A phenylalanine sits in a loop of our target, the putative auto-transporter adhesin head GIN domain-containing protein from Flavobacteriia. Its aromatic ring stands out in a site that also offers acidic side chains, lysines and glycine-containing loops. The binder is a 123-residue nanobody (VHH). All structures and binding effects here are computed, and it would take experiments to confirm them.

Target sequence: MKKLTLLLILFSATLFAQEPITTKLGDFNTVKVFNGLTVELKKSSGSKIEISGSQAEDVSVINSDGILKIRLKFPESFIAEDVKIVLHYAHDIAVLDANEGASIVSDEAIKQQHLEVRTQEGAKIKLDIDTKYLSVKSVSGGIISLTGVTESQTVEATTGGIYSAYGLQSKQAVVTSASGANVEVKASELLDANVRFGGSIYYKGTPEVLKTKIMIGGTIKDKN

Starting nanobody: QVQLQESGGGLVQAGGSLRLSCAASERTFDIAIVGWFRQAPGREREFLAQIFWGGGRTYYAESVKDRTTISRDNAKNTVYLEMNNLNADDTGIYFCAAKLNVLTPGRGPKAYWGQGTQVTVSS

Predicted structure:
């Protein structure tokens, strides 16, 4: 009775006003966003998601074995125009993955030991981070912009992927850029840079060890 | 901000084809998705197809997917819609729309619409 009554109240609220739909979530460590949706991350004591706007009911949120997928119930990404999504996370998120023109942002720094950030198909992720181990993958015109600090990062950008991280202080960076991708990094101890097929890597810092390889066109350039 | 201009509309014979273009303004923006819609008089706007800017993945409305193709030319900032085997029910104003990635926290993507181009299918 209470759960049915709550469901009816929430349904009625979405018909008459643009109040947030708030859903408690189980534990998750992977977030995947699709369909041009923009998700704002917010650290909180409990895991929940807040969805507002006149089309909030068109957003699907499914947590399957710790993999949280946020997408539209329909493939028409233009109905997400009037949708605002705030994802509250209580525990470290190991993987942030934006697809299909989606965006993931936060106005707070992400502080944790491990983080993997992925974009594809025109998606964008912009974060300030404080990590020890970072993995970055940007493909198919995806864009990743990171600031803050990490100890070690592994970067793969391909097929026009973009990684903008001059503002990310790192000690060690292992970087691959291929197929017209563009990478900007800063490293203080090690930079291992590999470009292929017209990829570009631009770096700042004075790494104690610099390893470079260029295959079949491309650019690796000091931008200090 | 983004300005979209559809072209290629007009009178088409039943059983024929349409080929529409949607050109984005010379000012480059972070376009994430481009879609095509149509609207018959007195009816709501109907989704037809969309294409993701970065990867070129496409989605089609079920009602038209077997005779419709959306494609993109990145160098020309132009998206195309082709539809075959037209009938009278395909008459209407055809619109393109672009959705931009917006990185402002707490805001959804912003969509921009073209003015539309009339397609009329004669029997």
């Amino acid at each position: 009775m209470k759960k049915l009554t709550l469901l009816l109240i929430l349904f009625s609220a979405t018909l008459f006003a643009q109040e947030p739909i708030t859903t408690k979530l189980g534990d998750f460590n992977t977030v995947k966003v699709f369909n041009g949706l923009t998700v704002e991350l917010k650290k909180s004591s409990g895991s929940k998601i807040e969805i507002s706007g006149s089309q909030a009911e068109d957003v699907s949120v499914i947590n399957s074995d710790g993999i949280l997928k946020i997408r539209l119930k329909f493939p028409e990404s233009f109905i997400a125009e009037d949708v605002k999504i705030v994802l509250h996370y209580a525990h470290d998120i190991a993987v942030l993955d934006a697809n299909e023109g989606a965006s993931i942002v936060s106005d707070e720094a992400i502080k944790q030991q491990h983080l993997e950030v992925r974009t594809q198909e025109g998606a964008k992720i912009k974060l300030d981070i404080d990590t020890k181990y970072l993995s970055v993958k940007s493909v198919s015109g995806g864009i990743i912009s990171l600031t803050g600090v990490t100890e070690s990062q592994t970067v793969e950008a391909t097929t026009g992927g973009i990684y903008s991280a001059y503002g990310l202080q790192s000690k060690q960076a292992v970087v691959t850029s291929a197929s017209g991708a563009n990478v900007e990094v800063k490293a203080s101890e090690l930079l291992d840079a590999n470009v292929r097929f017209g990829g570009s890597i631009y770096y700042k810092g004075t790494p104690e060890v610099l390893k470079t390889k260029i295959m079949i066109g491309g650019t690796i350039k000091d931008k200090n | 901000q983004v300005q979209l201009q559809e072209s290629g509309g007009g009178l088409v014979q039943a059983g024929g084809s349409l080929r529409l273009s949607c050109a984005a303004s010379e000012r480059t923006f972070d376009i994430a998705i481009v879609g095509w819609f149509r609207q018959a008089p007195g009816r709501e706007r109907e989704f037809l197809a969309q294409i993701f800017w970065g990867g070129g993945r496409t989605y089609y409305a079920e009602s038209v997917k077997d005779r419709t193709t959306i494609s993109r030319d990145n160098a020309k900032n132009t998206v195309y819609l082709e539809m075959n085997n037209l009938n009278a029910d395909d008459t209407g104003i055809y619109f393109c729309a672009a959705k931009l990635n917006v990185l402002t926290p707490g805001r959804g993507p912003k969509a921009y619409w073209g003015q539309g181009t009339q397609v009329t299918v004669s029997s």

Numbering is sequential along each chain, with no antibody scheme applied, making that phenylalanine Phe78. The nanobody starts by meeting the site with its three binding loops (CDR1, CDR2 and CDR3) and part of its framework. Each variant is built on and compared with the baseline, the best design so far.

## Position 99: arginine

What does Lys99→Arg do in the nanobody's CDR3?

Result: The modelled interface improves. Lysine packs against target Phe78 and hydrogen-bonds to its backbone. Arginine keeps the packing, adds target Gly36, and bonds to the backbones of Gly36 and Ala80, probably because its broad guanidinium group can donate hydrogen bonds in several directions. Binder Asn101 also gains a bond to target Ser103. Arg99 is carried forward.

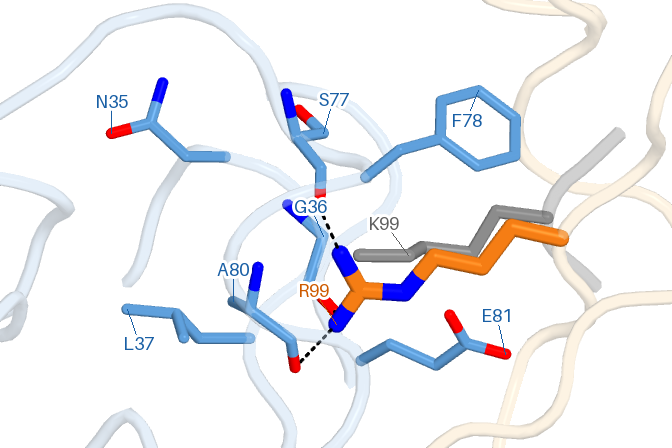
Lys99→Arg near target Gly36, Phe78 and Ala80, with the old side chain gray, the new one orange and target residues blue. Each close-up shows one of several predicted models, with close polar atoms joined by dashes; some don't hold up in repeat predictions, and the text doesn't count them.

## Position 97: tryptophan

How does Ala97→Trp fare at the base of CDR3?

Result: It scores far below the baseline. Alanine only grazes target Phe78, and with tryptophan the model cannot place the nanobody reliably. The likely problem is too little room for the large ring. Ala97 stays.

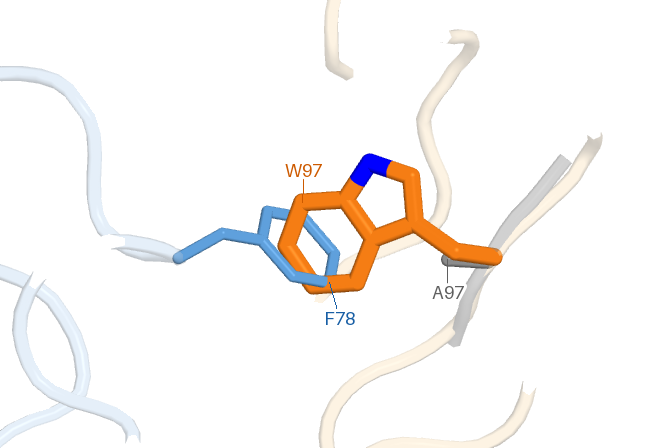
Ala97→Trp, overlaid on the earlier pose beside target Phe78.

## Position 30: serine

What follows from Asp30→Ser in CDR1?

Result: The variant is expected to be a much weaker binder. Aspartate forms a salt bridge with target Lys124, which neutral serine cannot reproduce. That pairing may matter in this baseline, but no dependable complex emerges to confirm the cause. Asp30 remains.

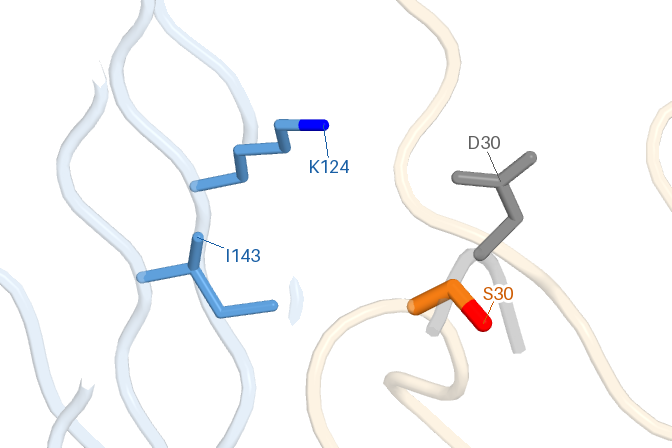
Asp30→Ser with target Lys124 and Ile143.

## Position 55: serine

How does CDR2 respond to Gly55→Ser?

Result: The change is predicted to be very damaging. Glycine makes a backbone-to-backbone hydrogen bond with target Ser140, while the serine variant finds no convincing placement. The loop may need a shape that glycine adopts most easily, and Gly55 is kept.

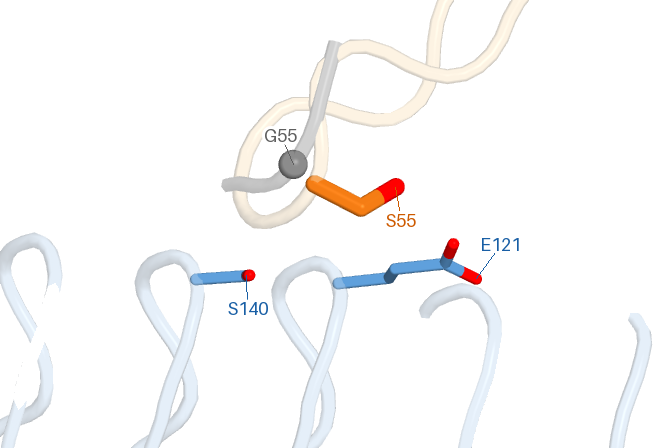
Gly55→Ser, overlaid on the earlier pose near target Glu121 and Ser140.

## Position 99: isoleucine

What happens with Arg99→Ile in CDR3?

Result: It is predicted to be tolerated, scoring about level with the baseline. Arginine's bonds to the target backbone disappear, but isoleucine rests against target Phe78 and Ile79, and binder Tyr59 gains a hydrogen bond to target Glu76. Nonpolar packing seems a fair trade here. The baseline keeps Arg99.

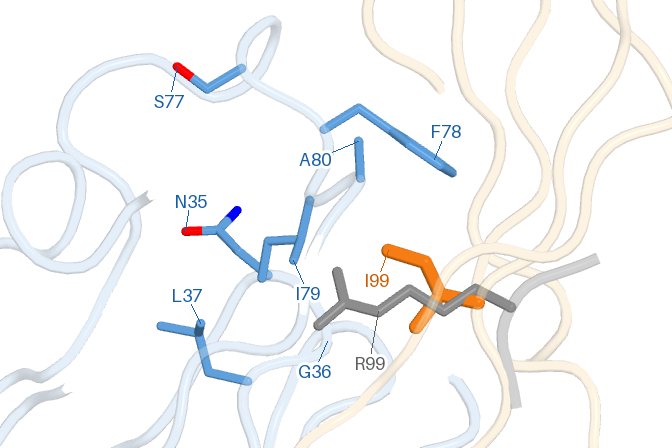
Arg99→Ile beside target Gly36, Phe78 and Ile79.

## Positions 101 and 110

What does the CDR3 pair Asn101→Ser/Lys110→Arg do?

Result: This variant is more likely to bind, by the model. Ser101 retains asparagine's contacts with target Gly101, Ser103 and Lys124 and adds hydrogen bonds to Gly122 and Lys124, perhaps because a shorter side chain lets the loop sit closer. Lys110 has no consistent partner, whereas Arg110 bonds through its backbone to target Glu81. Neither change can take sole credit, and both join the baseline.

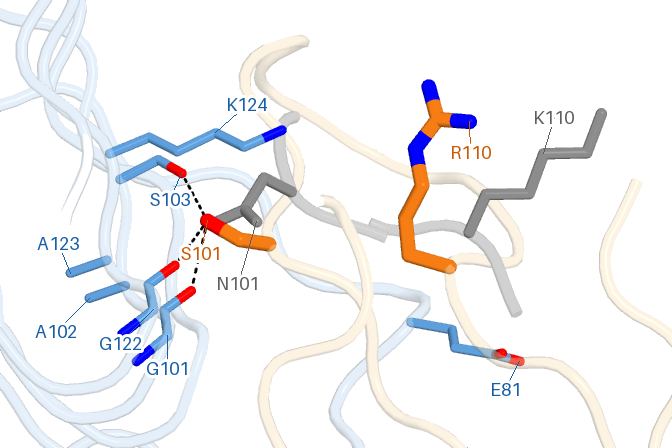
Asn101→Ser/Lys110→Arg with target Glu81, Gly101, Ser103, Gly122 and Lys124.

## Position 33: leucine

How does Ile33→Leu play out in CDR1?

Result: The modelled interface deteriorates sharply. Isoleucine lies against target Phe78, while leucine yields no trustworthy complex. The two are isomers with different branch points, which suggests that shape matters here beyond hydrophobicity. Ile33 stays.

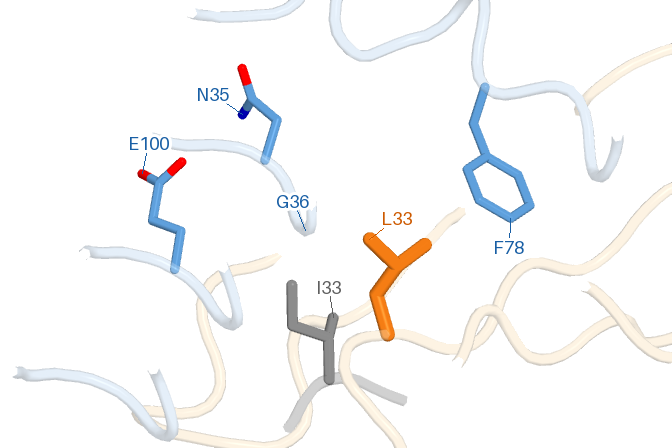
Ile33→Leu near target Asn35 and Phe78.

## Position 54: aspartate

What is the effect of Gly54→Asp in CDR2?

Result: A much weaker binder is expected, and the change is dropped. Glycine lightly brushes target Glu121 and Ser140. Aspartate reaches target Gly122, but several contacts with target Phe78 and Ile79 vanish. Placing a negative charge near Glu121 plausibly causes repulsion that disturbs the wider fit.

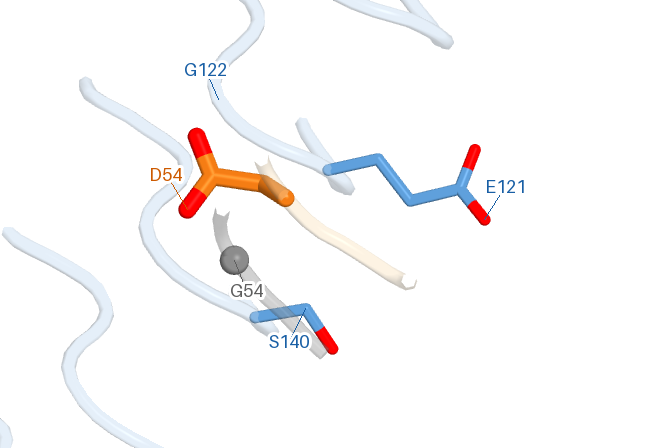
Gly54→Asp beside target Glu121, Gly122 and Ser140.

## Position 99: threonine

Where does Arg99→Thr leave the design?

Result: It scores far below the baseline, with no reliable docking. In the current baseline, this CDR3 arginine packs against target Asn35, Phe78 and Ile79 and bonds to nearby target backbone. Since isoleucine is tolerated, lost charge alone is a poor explanation. Threonine may simply offer too little reach and nonpolar surface. Arg99 remains.

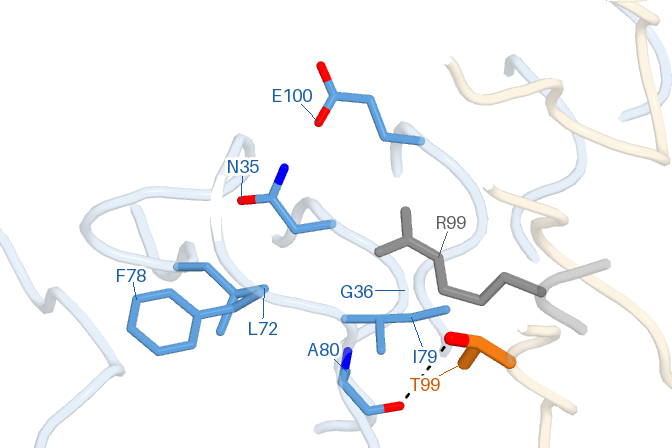
Arg99→Thr among target Asn35, Phe78, Ile79 and Glu100.

## Positions 52 and 102

What comes of Phe52→Lys/Val102→Asp, in CDR2 and CDR3?

Result: The pair is predicted to be highly damaging and is discarded. Phe52 leans on target Glu100 and Glu121, and the Val102 backbone bonds to target Thr38 and Ser103. Although lysine could pair with those glutamates, the variant has no settled position. Losing the ring or burying a charge could be responsible, but the two changes cannot be separated.

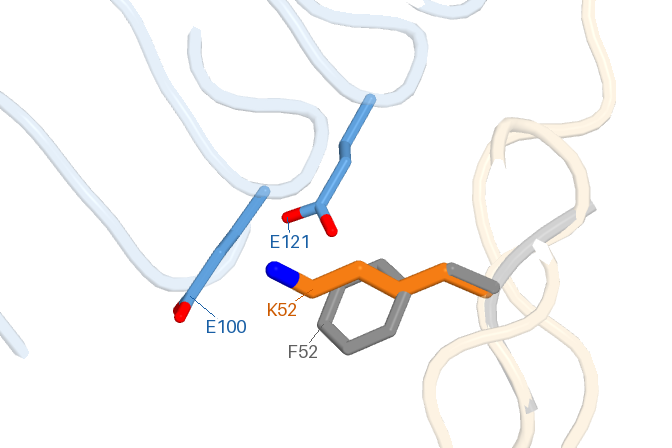
Phe52→Lys, overlaid on the earlier pose by target Glu100 and Glu121.

## Position 109: serine

How does CDR3 take Pro109→Ser?

Result: The variant is expected to be a stronger binder. Proline merely skims target Glu81. With serine the nanobody shifts, and the new residue bonds to the backbone of target Gly36, packs against Leu37 and pairs backbone to backbone with Val83. Serine has a hydroxyl and a backbone NH, both absent from proline, which probably helps it engage these groups. Ser109 enters the baseline.

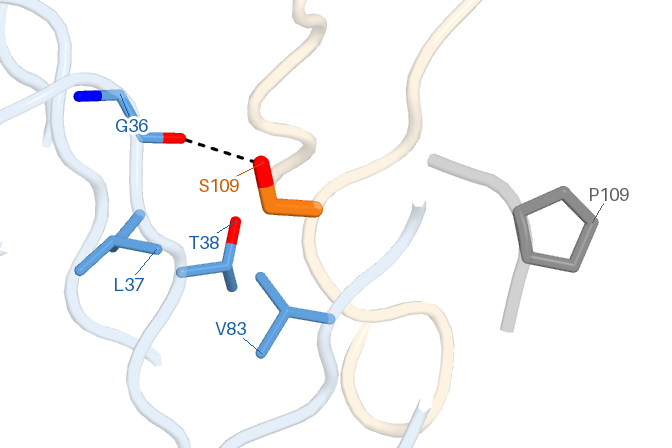
Pro109→Ser, with the old binder overlaid on the new pose near target Gly36, Leu37 and Val83.

## Position 50: phenylalanine

What does Gln50→Phe do in CDR2?

Result: Binding is much less likely, by the model, so Gln50 stays. Both side chains touch target Phe78, but phenylalanine replaces a hydrogen bond to the target Pro75 backbone with packing. Binder Ile33 loses target Ile79 and binder Phe52 loses Phe78, although binder Phe37 and Arg99 gain contacts. This mixed picture does not fully explain so large a drop.

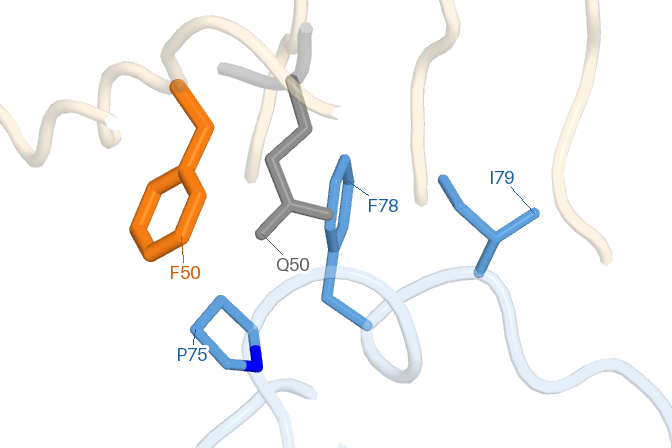
Gln50→Phe beside target Pro75, Phe78 and Ile79.

## Positions 30 and 54

How does Asp30→Gly/Gly54→Ala fare across CDR1 and CDR2?

Result: It scores about the same, and the baseline is unchanged. Alanine turns a glancing contact with target Glu121 into packing. Asp30 now hardly reaches target Lys124, and glycine does no more. With the salt bridge already gone, aspartate may be easier to give up than it is in the earlier serine variant, though the two changes could also offset each other.

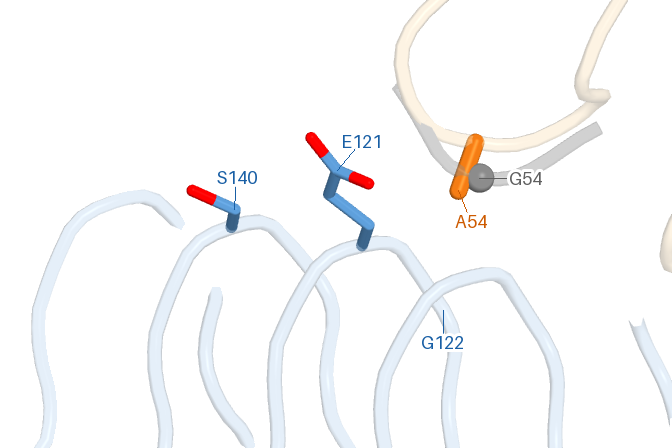
Gly54→Ala near target Glu121, Gly122 and Ser140.

## Positions 50 and 54

What happens with Gln50→Phe/Gly54→Val, both in CDR2?

Result: The modelled interface improves, and both changes are kept. Phe50 again trades glutamine's hydrogen bond for packing against target Pro75, alongside Phe78. Valine sits against target Glu121 and Gly122, which glycine scarcely meets. Binder Phe29 also picks up target Ile143, and binder Tyr59 bonds to target Glu76.

Phe50 alone scores far below the same baseline, so valine makes the difference, perhaps by filling space without adding charge. Whether Val54 needs Phe50 is untested.

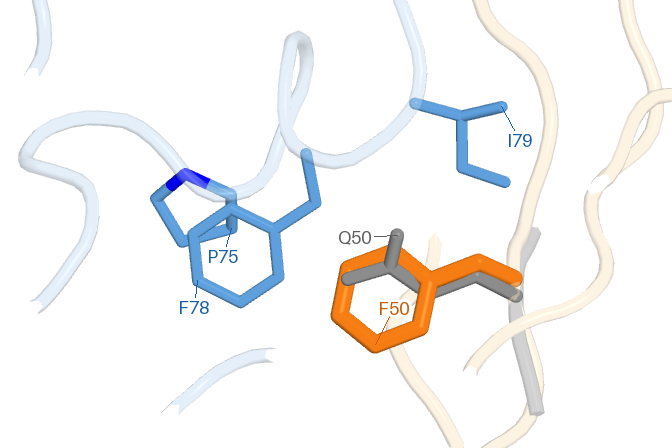
The Gln50→Phe change of this pair, with target Pro75, Phe78 and Ile79.

## Position 57: methionine

What follows from Arg57→Met in CDR2?

Result: The variant is expected to be a far weaker binder. Methionine still touches target Glu100 but cannot form arginine's salt bridges with Glu100 and Glu121, and binder Phe29 loses its packing too. This acidic patch appears to call for a positive charge. Arg57 is retained.

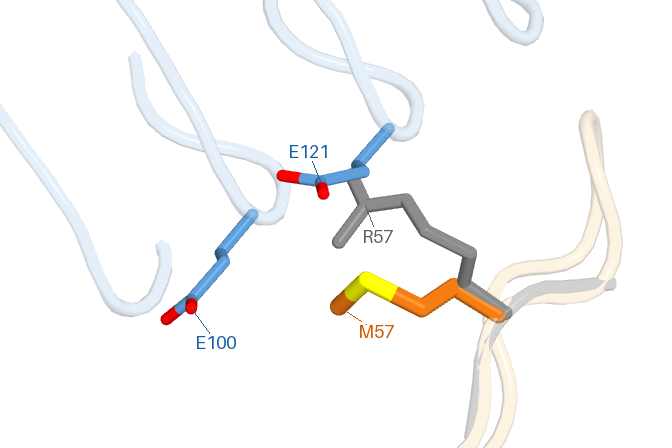
Arg57→Met, with the old binder overlaid on the new pose by target Glu100 and Glu121.

## Positions 100 and 110

How does CDR3 respond to Leu100→Gly/Arg110→Phe?

Result: The pair scores far below the baseline and is set aside. Leu100 only brushes target Gly36, while Arg110 forms a salt bridge with target Asp82. The variant gives no credible bound structure. Phenylalanine removes the charge and glycine may loosen the loop, so either could be at fault.

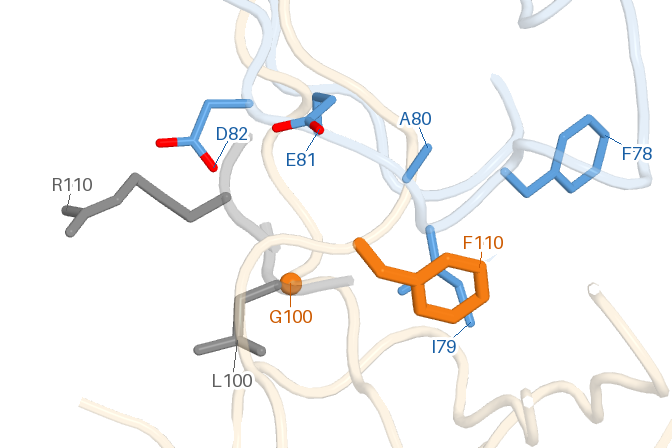
Leu100→Gly/Arg110→Phe, overlaid on the earlier pose along target Phe78 to Asp82.

## Position 109: asparagine

What is the effect of Ser109→Asn in CDR3?

Result: The modelled interface deteriorates, so Ser109 stays. Asparagine preserves serine's contacts with target Gly36, Leu37 and Val83 and adds bonds to Thr38. However, binder Tyr59 loses target Glu76, and binder Ser101 no longer packs against target Gly36. The larger side chain may gain local contacts at the expense of the overall fit.

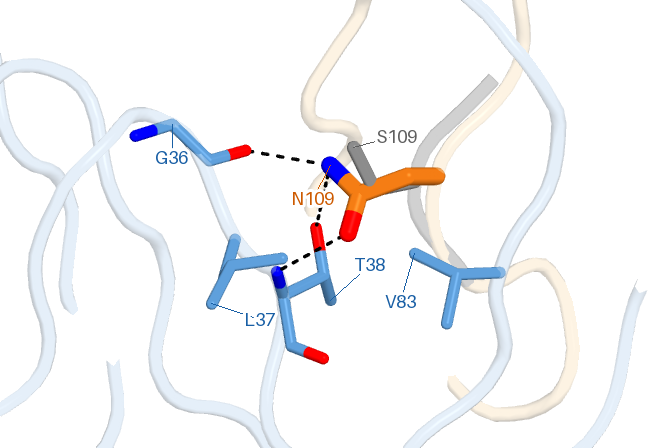
Ser109→Asn among target Gly36, Leu37, Thr38 and Val83.

## The best design

The best design carries Gln50→Phe/Gly54→Val/Lys99→Arg/Asn101→Ser/Pro109→Ser/Lys110→Arg. It is expected to be a much stronger binder than the starting nanobody, and its interface is predicted with confidence.

Its sequence: QVQLQESGGGLVQAGGSLRLSCAASERTFDIAIVGWFRQAPGREREFLAFIFWVGGRTYYAESVKDRTTISRDNAKNTVYLEMNNLNADDTGIYFCAARLSVLTPGRGSRAYWGQGTQVTVSS

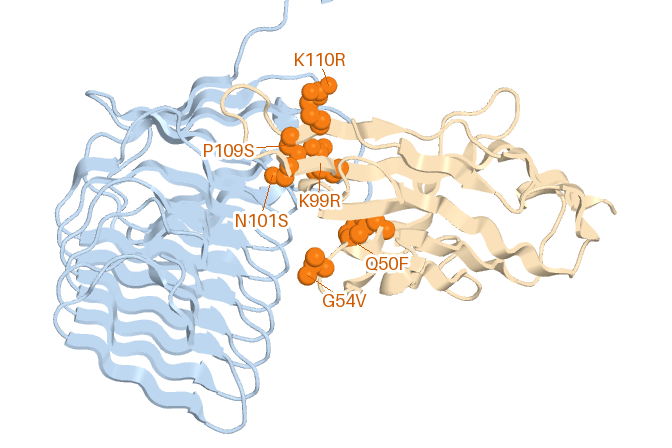
The whole final complex, with the target pale blue, the binder pale orange and side chains that differ from the start as orange spheres.

## What this target wants

Around target Pro75, Phe78 and Ile79, the predictions favor closely fitted nonpolar side chains: binder Ile33, Phe37 and, when Val54 accompanies it, Phe50. At binder position 99, arginine supplies packing and hydrogen bonds, while isoleucine scores similarly where tested.

The target's acidic patches suit arginine, with binder Arg57 facing Glu100 and Glu121 and binder Arg110 facing Asp82. Beside the two glutamates, binder Phe52 and Val54 provide uncharged packing. Along target Gly36 to Thr38, the model favors small hydrogen-bonding residues, namely binder Ser101 and Ser109.

The predictions argue against bulk at binder position 97, a negative charge at 54, threonine at 99, asparagine at 109 and loss of charge at 57. Even modest changes such as Ile33→Leu and Gly55→Ser are disfavored, as is Asp30→Ser while the aspartate pairs with target Lys124. Preferences can depend on the rest of the binder, so each change is best judged together with its companions.